Designing a minibinder against a CoA-binding protein

The target was a CoA-binding protein from a Leptospiraceae bacterium, possibly a single domain of it.

Target sequence: MENVVLEKLKKKDLKIFLIGATNDKTKYGNTIYRDLKSKNIEVYGINPKATTIENDKAYHTIHEPNVKPDILNFVVPPKIGIEIIRDAINSGFDNFWLQPGAESEEIISLLEANKKNYLAHSCVMVQTR

Starting minibinder: MSEELKKILEEAHKKVKEKYEDKNKELLKIVDKVKNIFVNDSSYSDEDVEIFIEVLFMLLLQQ

Modelled complex:
């Protein structure tokens, strides 16, 4: 049985919003951003404080990009991510990828209660290699 | 393990060492030992290596 979010990786023009993308090279979110760019994946960096990430345009919220993502990929601690996830659910986003360490029982329960597709405990860099 | 998976493992390991070298050297000794086991013993599956990579990235996301 294949995961719905994982299956999105097969999409021709895959669009990923990376929540927690950053210019800080010591952070997981920078590593992921640079990796996805190197694979020519259309990644949109979401960071409340950055206007650019790795010299690309960045966005303060999931609502600023003028495109519909195939995946919301979360690389932030659960206490930060859960509020963004509530907003995403209420705004009709459907496909959630929780990087290792970004998940919590509360987040997973919330996504399940709202019938959203999700993948947890998987690194997008591994799955796109 | 595949070359791509090895690159991801090396990057994750490097970041964990940078984060914890002045915080928890005992953790790094364990991490280094486990990494060396996976690097030196090709009988482990890529899935086993992926689990270790996930643990390393969890350590990076912790505050």
């Amino acid at each position: 049985m294949e995961n719905v979010v994982l299956e999105k990786l097969k999409k021709k023009d895959l669009k990923i919003f990376l929540i927690g993308a950053t210019n800080d090279k010591t952070k997981y979110g920078n590593t992921i951003y640079r990796d996805l760019k190197s694979k020519n994946i259309e990644v949109y960096g979401i960071n409340p404080k950055a206007t650019t990430i790795e010299n690309d345009k960045a966005y303060h919220t999931i609502h600023e990009p003028n495109v519909k993502p195939d995946i919301l990929n979360f690389v932030v601690p659960p206490k930060i991510g859960i509020e963004i996830i509530r907003d995403a659910i209420n705004s009709g986003f459907d496909n959630f990828w929780l990087q290792p360490g970004a998940e919590s029982e509360e987040i997973i329960s919330l996504l399940e209660a709202n019938k959203k597709n999700y993948l947890a405990h998987s690194c997008v860099m591994v799955q796109t290699r | 393990m595949s070359e791509e998976l090895k690159k991801i493992l090396e990057e994750a390991h490097k970041k964990v060492k940078e984060k914890y070298e002045d915080k928890n050297k005992e953790l790094l000794k364990i991490v280094d030992k486990v990494k060396n086991i996976f690097v030196n013993d090709s009988s482990y599956s890529d899935e086993d290596v992926e689990i270790f990579i996930e643990v390393l990235f969890m350590l990076l996301l912790q505050q």

All structures and outcomes here came from computer prediction, and none was confirmed by experiment.

The 63-residue binder met the target through helices 1 and 3. On helix 1, E4, L5 and I8 lay against the target's M125, V126 and R129, while E11 and K15 reached its T31 and K25–T26 loop. On helix 3, E50 paired with target R129, and E54, F57, M58 and L61 covered a largely uncharged surface including target Y28, V75, P100, G101 and C123. Substitutions below are always in the binder, and the starting design was the first running best.

1. F57M and L61I changed helix 3, where F57 touched target Y28, C123 and M125, and L61 touched V75, V76, G101 and A102. The pair was predicted to be deleterious. M57 traded target M125 for P100, and I61 traded V75 and V76 for P77. Losing those nonpolar partners may have loosened the fit.

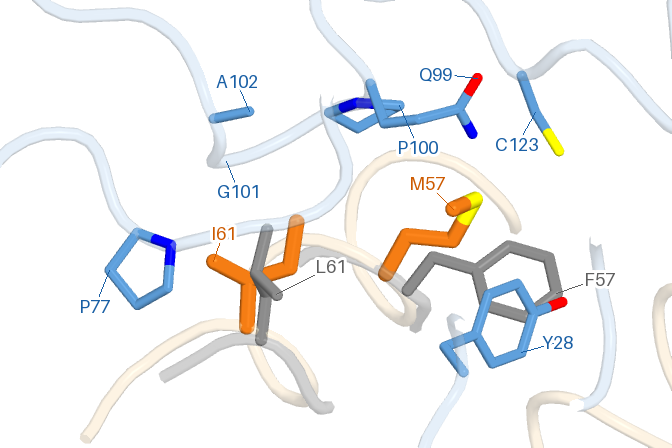
L61I and F57M near target Y28, P77 and P100, with old side chains in gray, new ones in orange and target residues in blue. Each close-up shows one of several predicted models, with close polar atoms joined by dashes; the text goes by what most predictions agree on, which may be fewer bonds.

2. I8E, E50I and F57W altered the contacts with target M125 and V126 (I8), V126 and R129 (E50), and Y28, C123 and M125 (F57). The variant scored far below the running best and could not be placed reliably. A charge on a nonpolar patch, a missing salt bridge and a bulkier ring were all plausible causes.

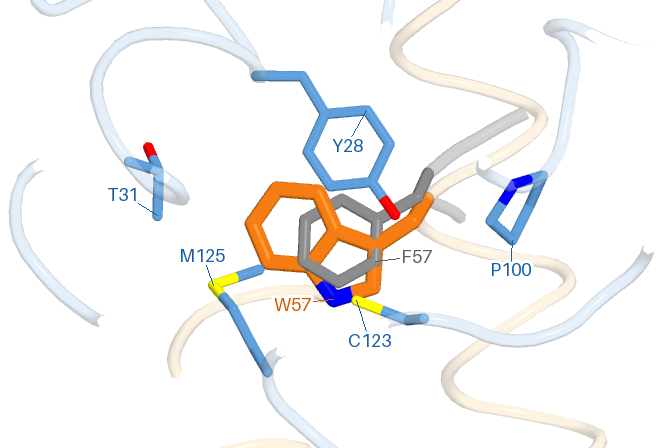
F57W with target Y28, C123 and M125.

3. E4K and I8S replaced helix 1 residues that touched target R129 and M125–V126, respectively. They were predicted to destabilize the complex severely, and its geometry became uncertain. Lysine may have repelled the arginine, while serine offered little to cover the hydrophobic pair.

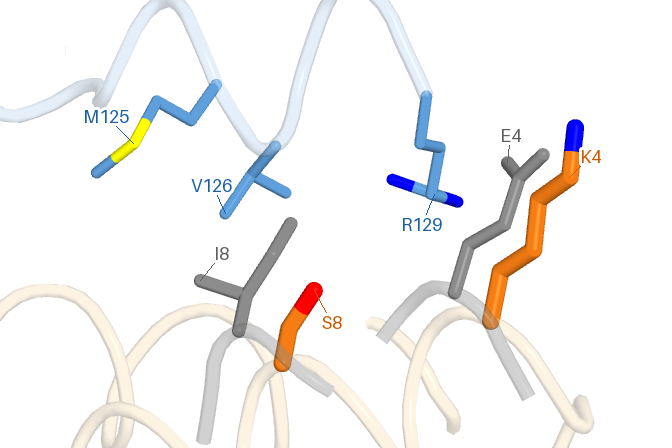
I8S and E4K beside target M125, V126 and R129.

4. L5F, E54D and F57L came next. L5 had rested on target V126 and R129, E54 on P100 and H121, and F57 on Y28, C123 and M125. The prediction was strongly deleterious. With no dependable model of the complex, the three changes in shape could not be told apart.

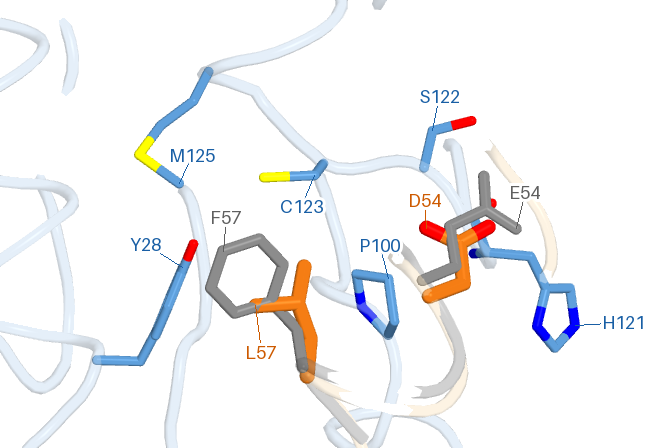
F57L and E54D near target Y28, P100 and H121.

5. A12S, K15L and F57M were combined. A12 had no steady partner, K15 touched target T26 and hydrogen-bonded to the K25 backbone, and F57 lay on Y28, C123 and M125. This design scored above the starting one and became the running best. S12 hydrogen-bonded to target Y28, which L15, M57 and L60 also touched. M57 reached target Q99 and P100, and E11 gained a salt bridge with target R34. Enclosing the tyrosine probably helped, though no single substitution could take the credit.

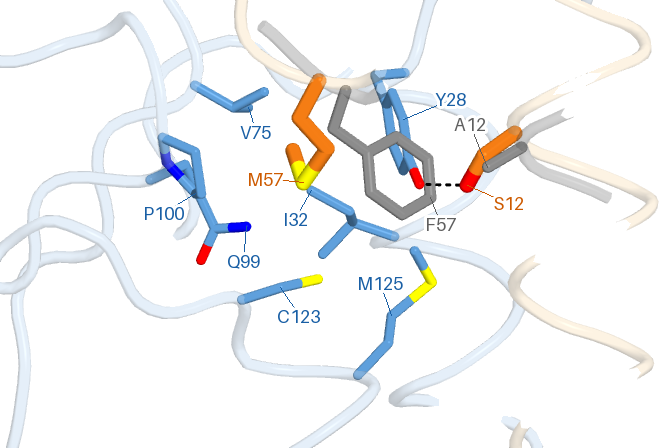
F57M and A12S around target Y28, Q99 and P100.

6. E4M removed an acid beside target R129, and M57F restored the ring where methionine touched Y28, Q99, P100 and C123. A large destabilization was predicted. M4 touched target K39 and R129, F57 exchanged Q99 for M125, and binder D46 lost a salt bridge with R129. Weaker charge pairing or the stiffer ring may have been responsible.

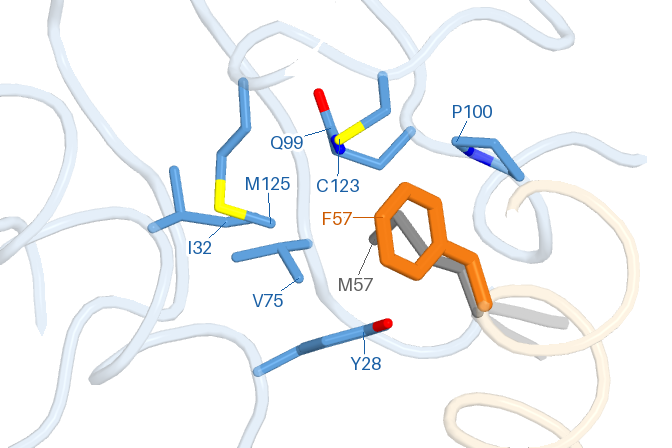
M57F among target Y28, Q99, P100 and M125.

7. S2D and E18H changed residues that only grazed target R129 and T26, respectively. The pair was predicted to be beneficial and was carried forward. D2 formed a salt bridge with R129, and H18 settled against T26. Binder E4 paired with target K39, although it also neared the like-charged D35. These gains at both ends of helix 1 apparently outweighed the loss of the S12 hydrogen bond and L15 contact with target Y28.

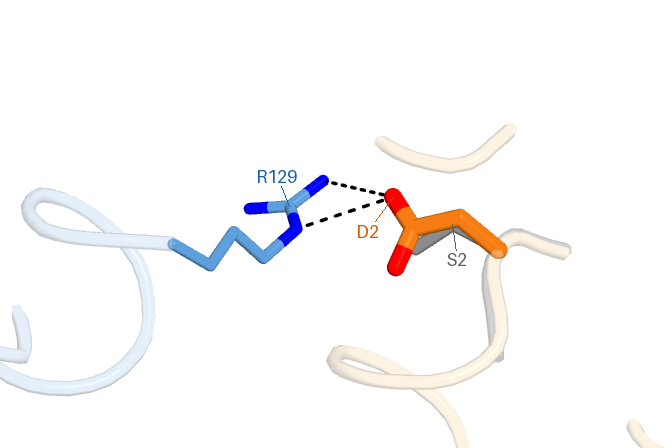
S2D beside target R129.

8. L15K, E50K and M58I affected contacts with target T26 (L15), V126 and R129 (E50), and P100 and G101 (M58). The result fell far below the running best. K15 hydrogen-bonded to target K25 and T31, but K50 put a positive charge beside R129, a likely penalty. I58 also lost target G101, and the end of the binder lost V76 and P77.

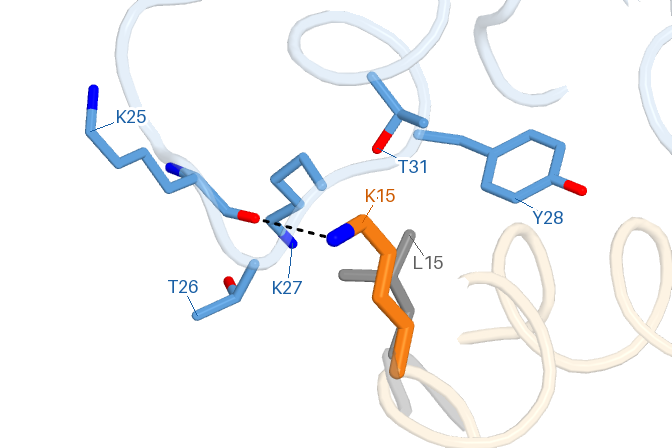
L15K near target K25, T26 and T31.

9. D2Q and H18S replaced the residues that paired with target R129 and leaned on T26. They were predicted to be highly deleterious, leaving no trustworthy binding geometry. Glutamine lacks the charge and serine the reach, so both gains from round 7 were probably lost.

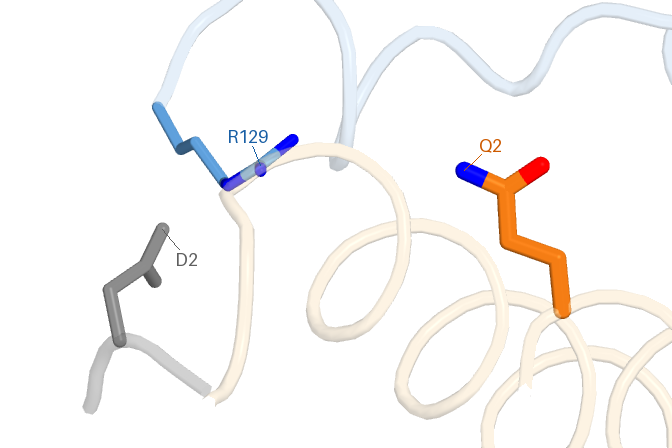
D2Q near target R129, with the variant overlaid on the earlier design's pose.

10. I8L, L15V and E54Y reshaped the side chains on target M125–V126, T26 and P100, respectively. The variant scored far lower and had no well-defined placement. Tyrosine may have crowded the P100 loop, or the altered branching may have spoiled the fit of helix 1.

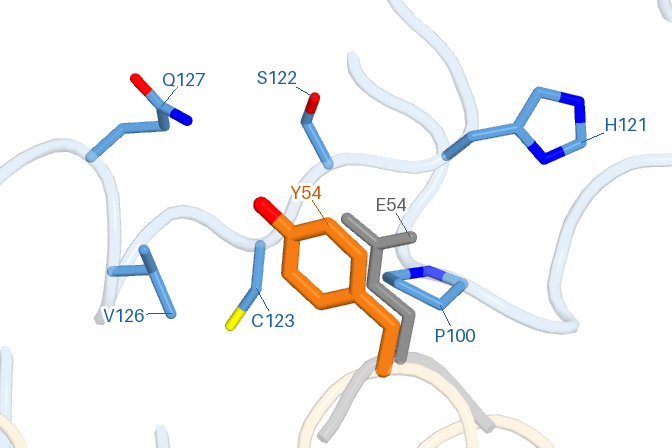
E54Y near target P100, H121 and C123.

11. S42P changed a loop residue with no steady target contact, and L60G removed a side chain touching target Y28. The pair was predicted to be neutral and was not kept. G60 hardly reached Y28, but S12 regained its hydrogen bond there, suggesting that L60 was dispensable.

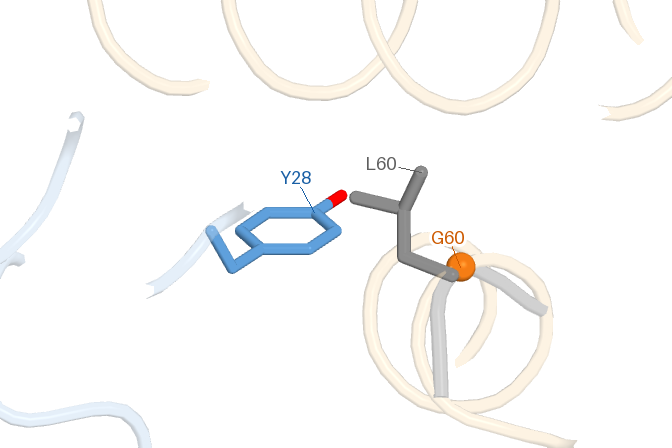
L60G beside target Y28.

12. E4D, I8M and Q63F were made together. E4 had sat by target D35, K39 and R129, I8 on M125 and V126, and Q63 on P77. They were predicted to destabilize the complex greatly. Neither D4 nor F63 kept a steady contact. M8 extended to target R129 while L5 lost V126, so the longer methionine may have displaced its neighbor.

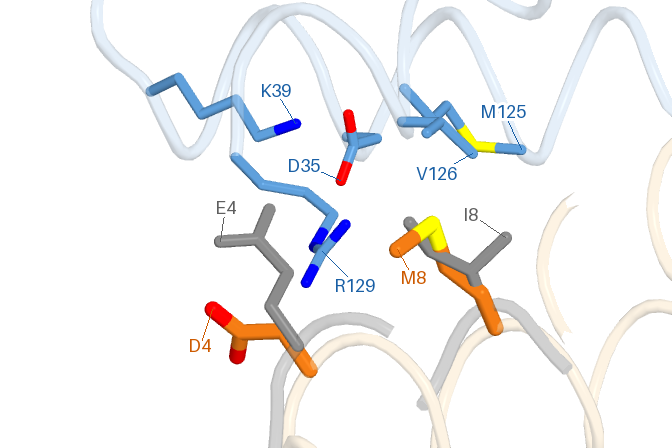
I8M and E4D near target K39, M125, V126 and R129.

13. E4A and I8M revisited the residues facing target K39 and R129, and M125 and V126. This variant scored below the running best. A4 still touched R129 but could not pair with K39, and binder D46 lost its R129 salt bridge. L5 again lost target V126, supporting the idea that M8 disturbed this patch.

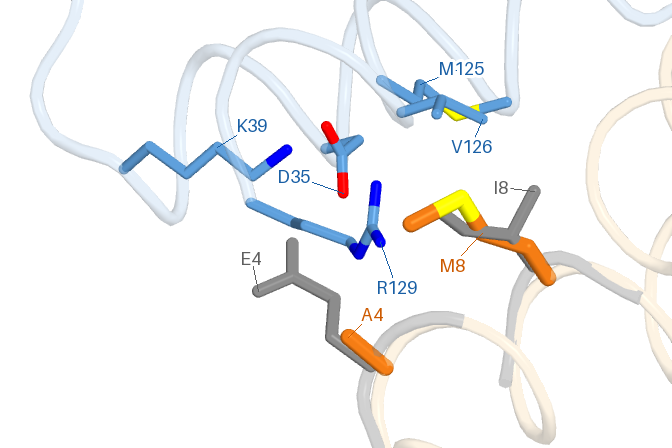
I8M and E4A with target K39, M125, V126 and R129.

14. E4D and E50D shortened the acids paired with target K39 and R129, respectively. The predicted effect was neutral, and the running best stood. Both salt bridges disappeared and D50 only brushed target V126, while D4 moved clear of D35, and S12 and L15 regained Y28. These changes may have offset one another, and neither bridge seemed essential.

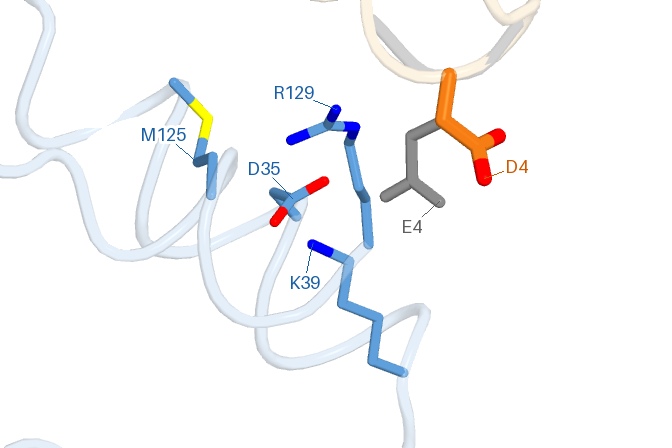
E4D near target D35, K39 and R129.

15. L5I and L61V put beta-branched residues where leucines touched target V126 and R129, and V75, V76, G101 and A102. The pair was predicted to be deleterious. Both positions kept their partners, so their contacts did not explain the drop, although binder D46 lost its salt bridge with R129.

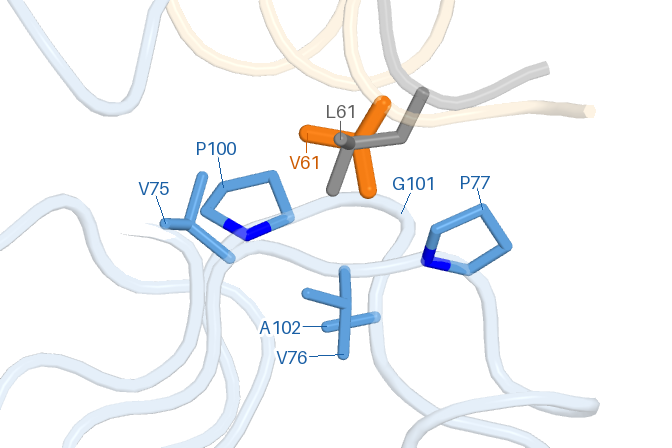
L61V against target V75, V76, G101 and A102.

16. H18L changed the residue on target T26, and E50Q neutralized the acid beside V126 and R129. The design scored far below the running best, with no reliable docked arrangement. Since aspartate had been tolerated at position 50, negative charge there may have mattered even without a direct bridge, though H18L could also have been the cause.

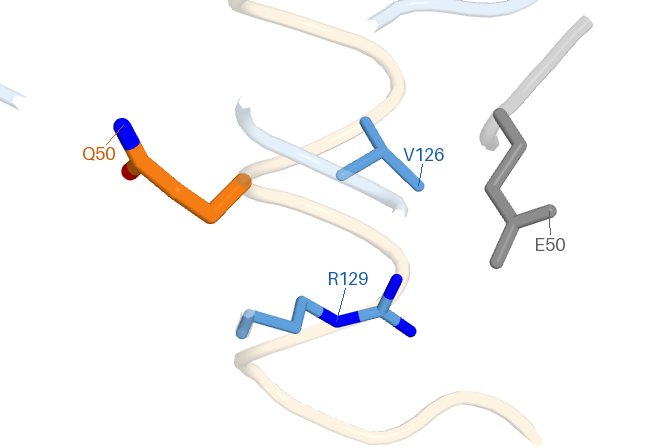
E50Q near target V126 and R129, with the variant superimposed on the earlier design's pose.

17. E4D shortened the acid paired with target K39, and D46E lengthened one paired with R129. The score was essentially unchanged, so neither was adopted. E46 kept its salt bridge, while D4 touched only R129. Both positions seemed to accept either acid, which made E4D an unlikely sole cause of the drop in round 12.

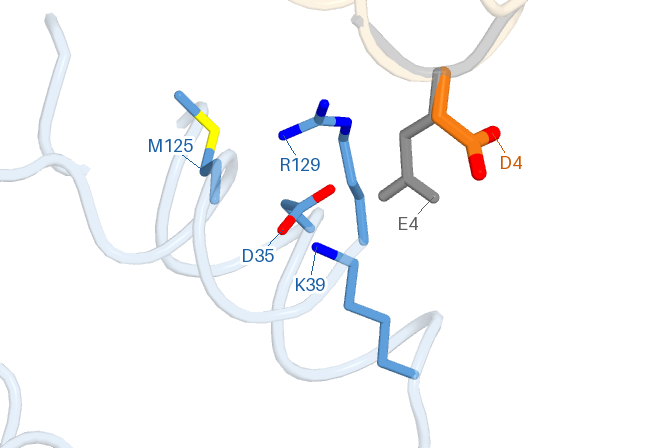
E4D with target D35, K39 and R129.

18. E50W and M57Y introduced aromatic rings where E50 met target V126 and R129, and M57 met Y28, P100 and C123. They were predicted to be strongly destabilizing, and the binder's position was unresolved. Crowding and the loss of negative charge were both likely explanations.

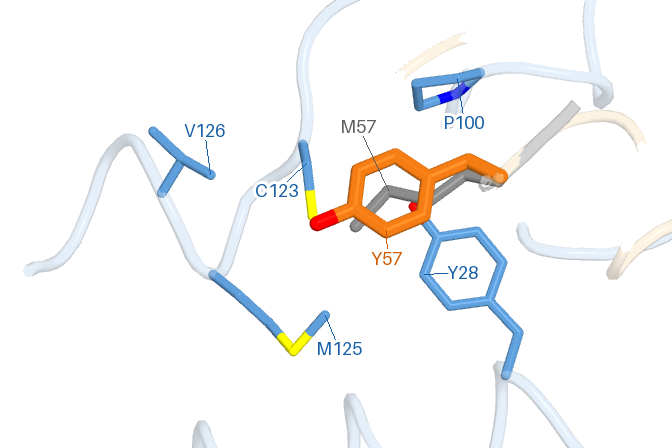
M57Y among target Y28, P100 and C123.

19. F38L, L60G and L61I were combined. F38, on helix 2, had no steady target contact, L60 touched target Y28, and L61 touched V75, V76, G101 and A102. The set was predicted to be beneficial and became the running best. L38 made no steady contact and G60 only skimmed Y28. I61 gave up A102 for Y28 and, unlike in round 1, held V75 and V76. Removing the L60 side chain may have made room for this fit, though F38L or the changes kept since round 1 could also have contributed.

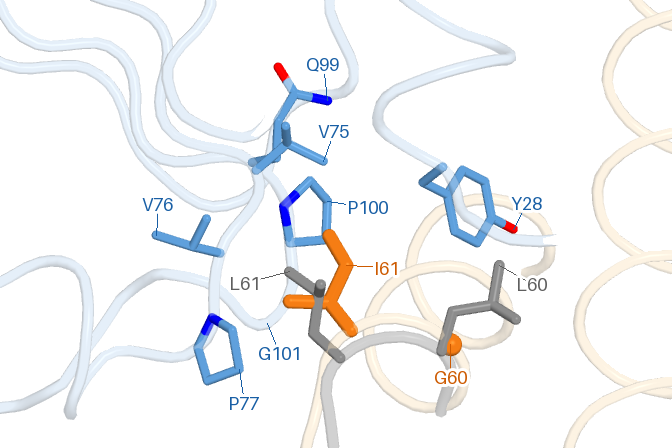
L61I and L60G near target Y28, V75, V76 and G101.

The round 19 design was the overall best. It carried S2D, A12S, K15L, E18H, F38L, F57M, L60G and L61I, and scored far above the start, with a confidently predicted interface.

Final sequence: MDEELKKILEESHKLVKHKYEDKNKELLKIVDKVKNILVNDSSYSDEDVEIFIEVLMMLGIQQ

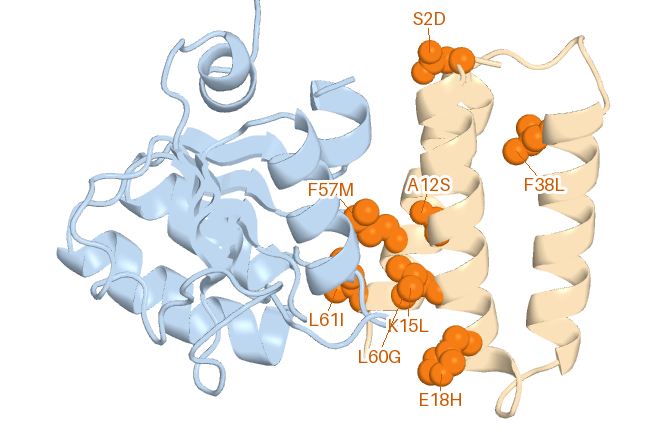
The final complex, with the target in pale blue, the binder in pale orange and side chains that differ from the start as orange spheres.

The predictions favored a binder that surrounds target Y28 with a small hydrogen-bond donor at position 12 and nonpolar side chains at 15, 57 and 61. They favored L5 and I8 over target M125 and V126, flexible methionines at 57 and 58 along the P100 loop, and H18 against T26. Near target R129 and K39 they favored acids at binder positions 2, 4 and 50, with E11 facing R34. Positions 42 and 60 appeared tolerant.

The changes to avoid were positive charge near target R129, removal of the acids around it, replacement of I8, and bulky rings at 50, 54 or 57. Because substitutions always came in groups, these preferences are inferences, and F57M and L61I showed that the same change can appear in both higher- and lower-scoring designs.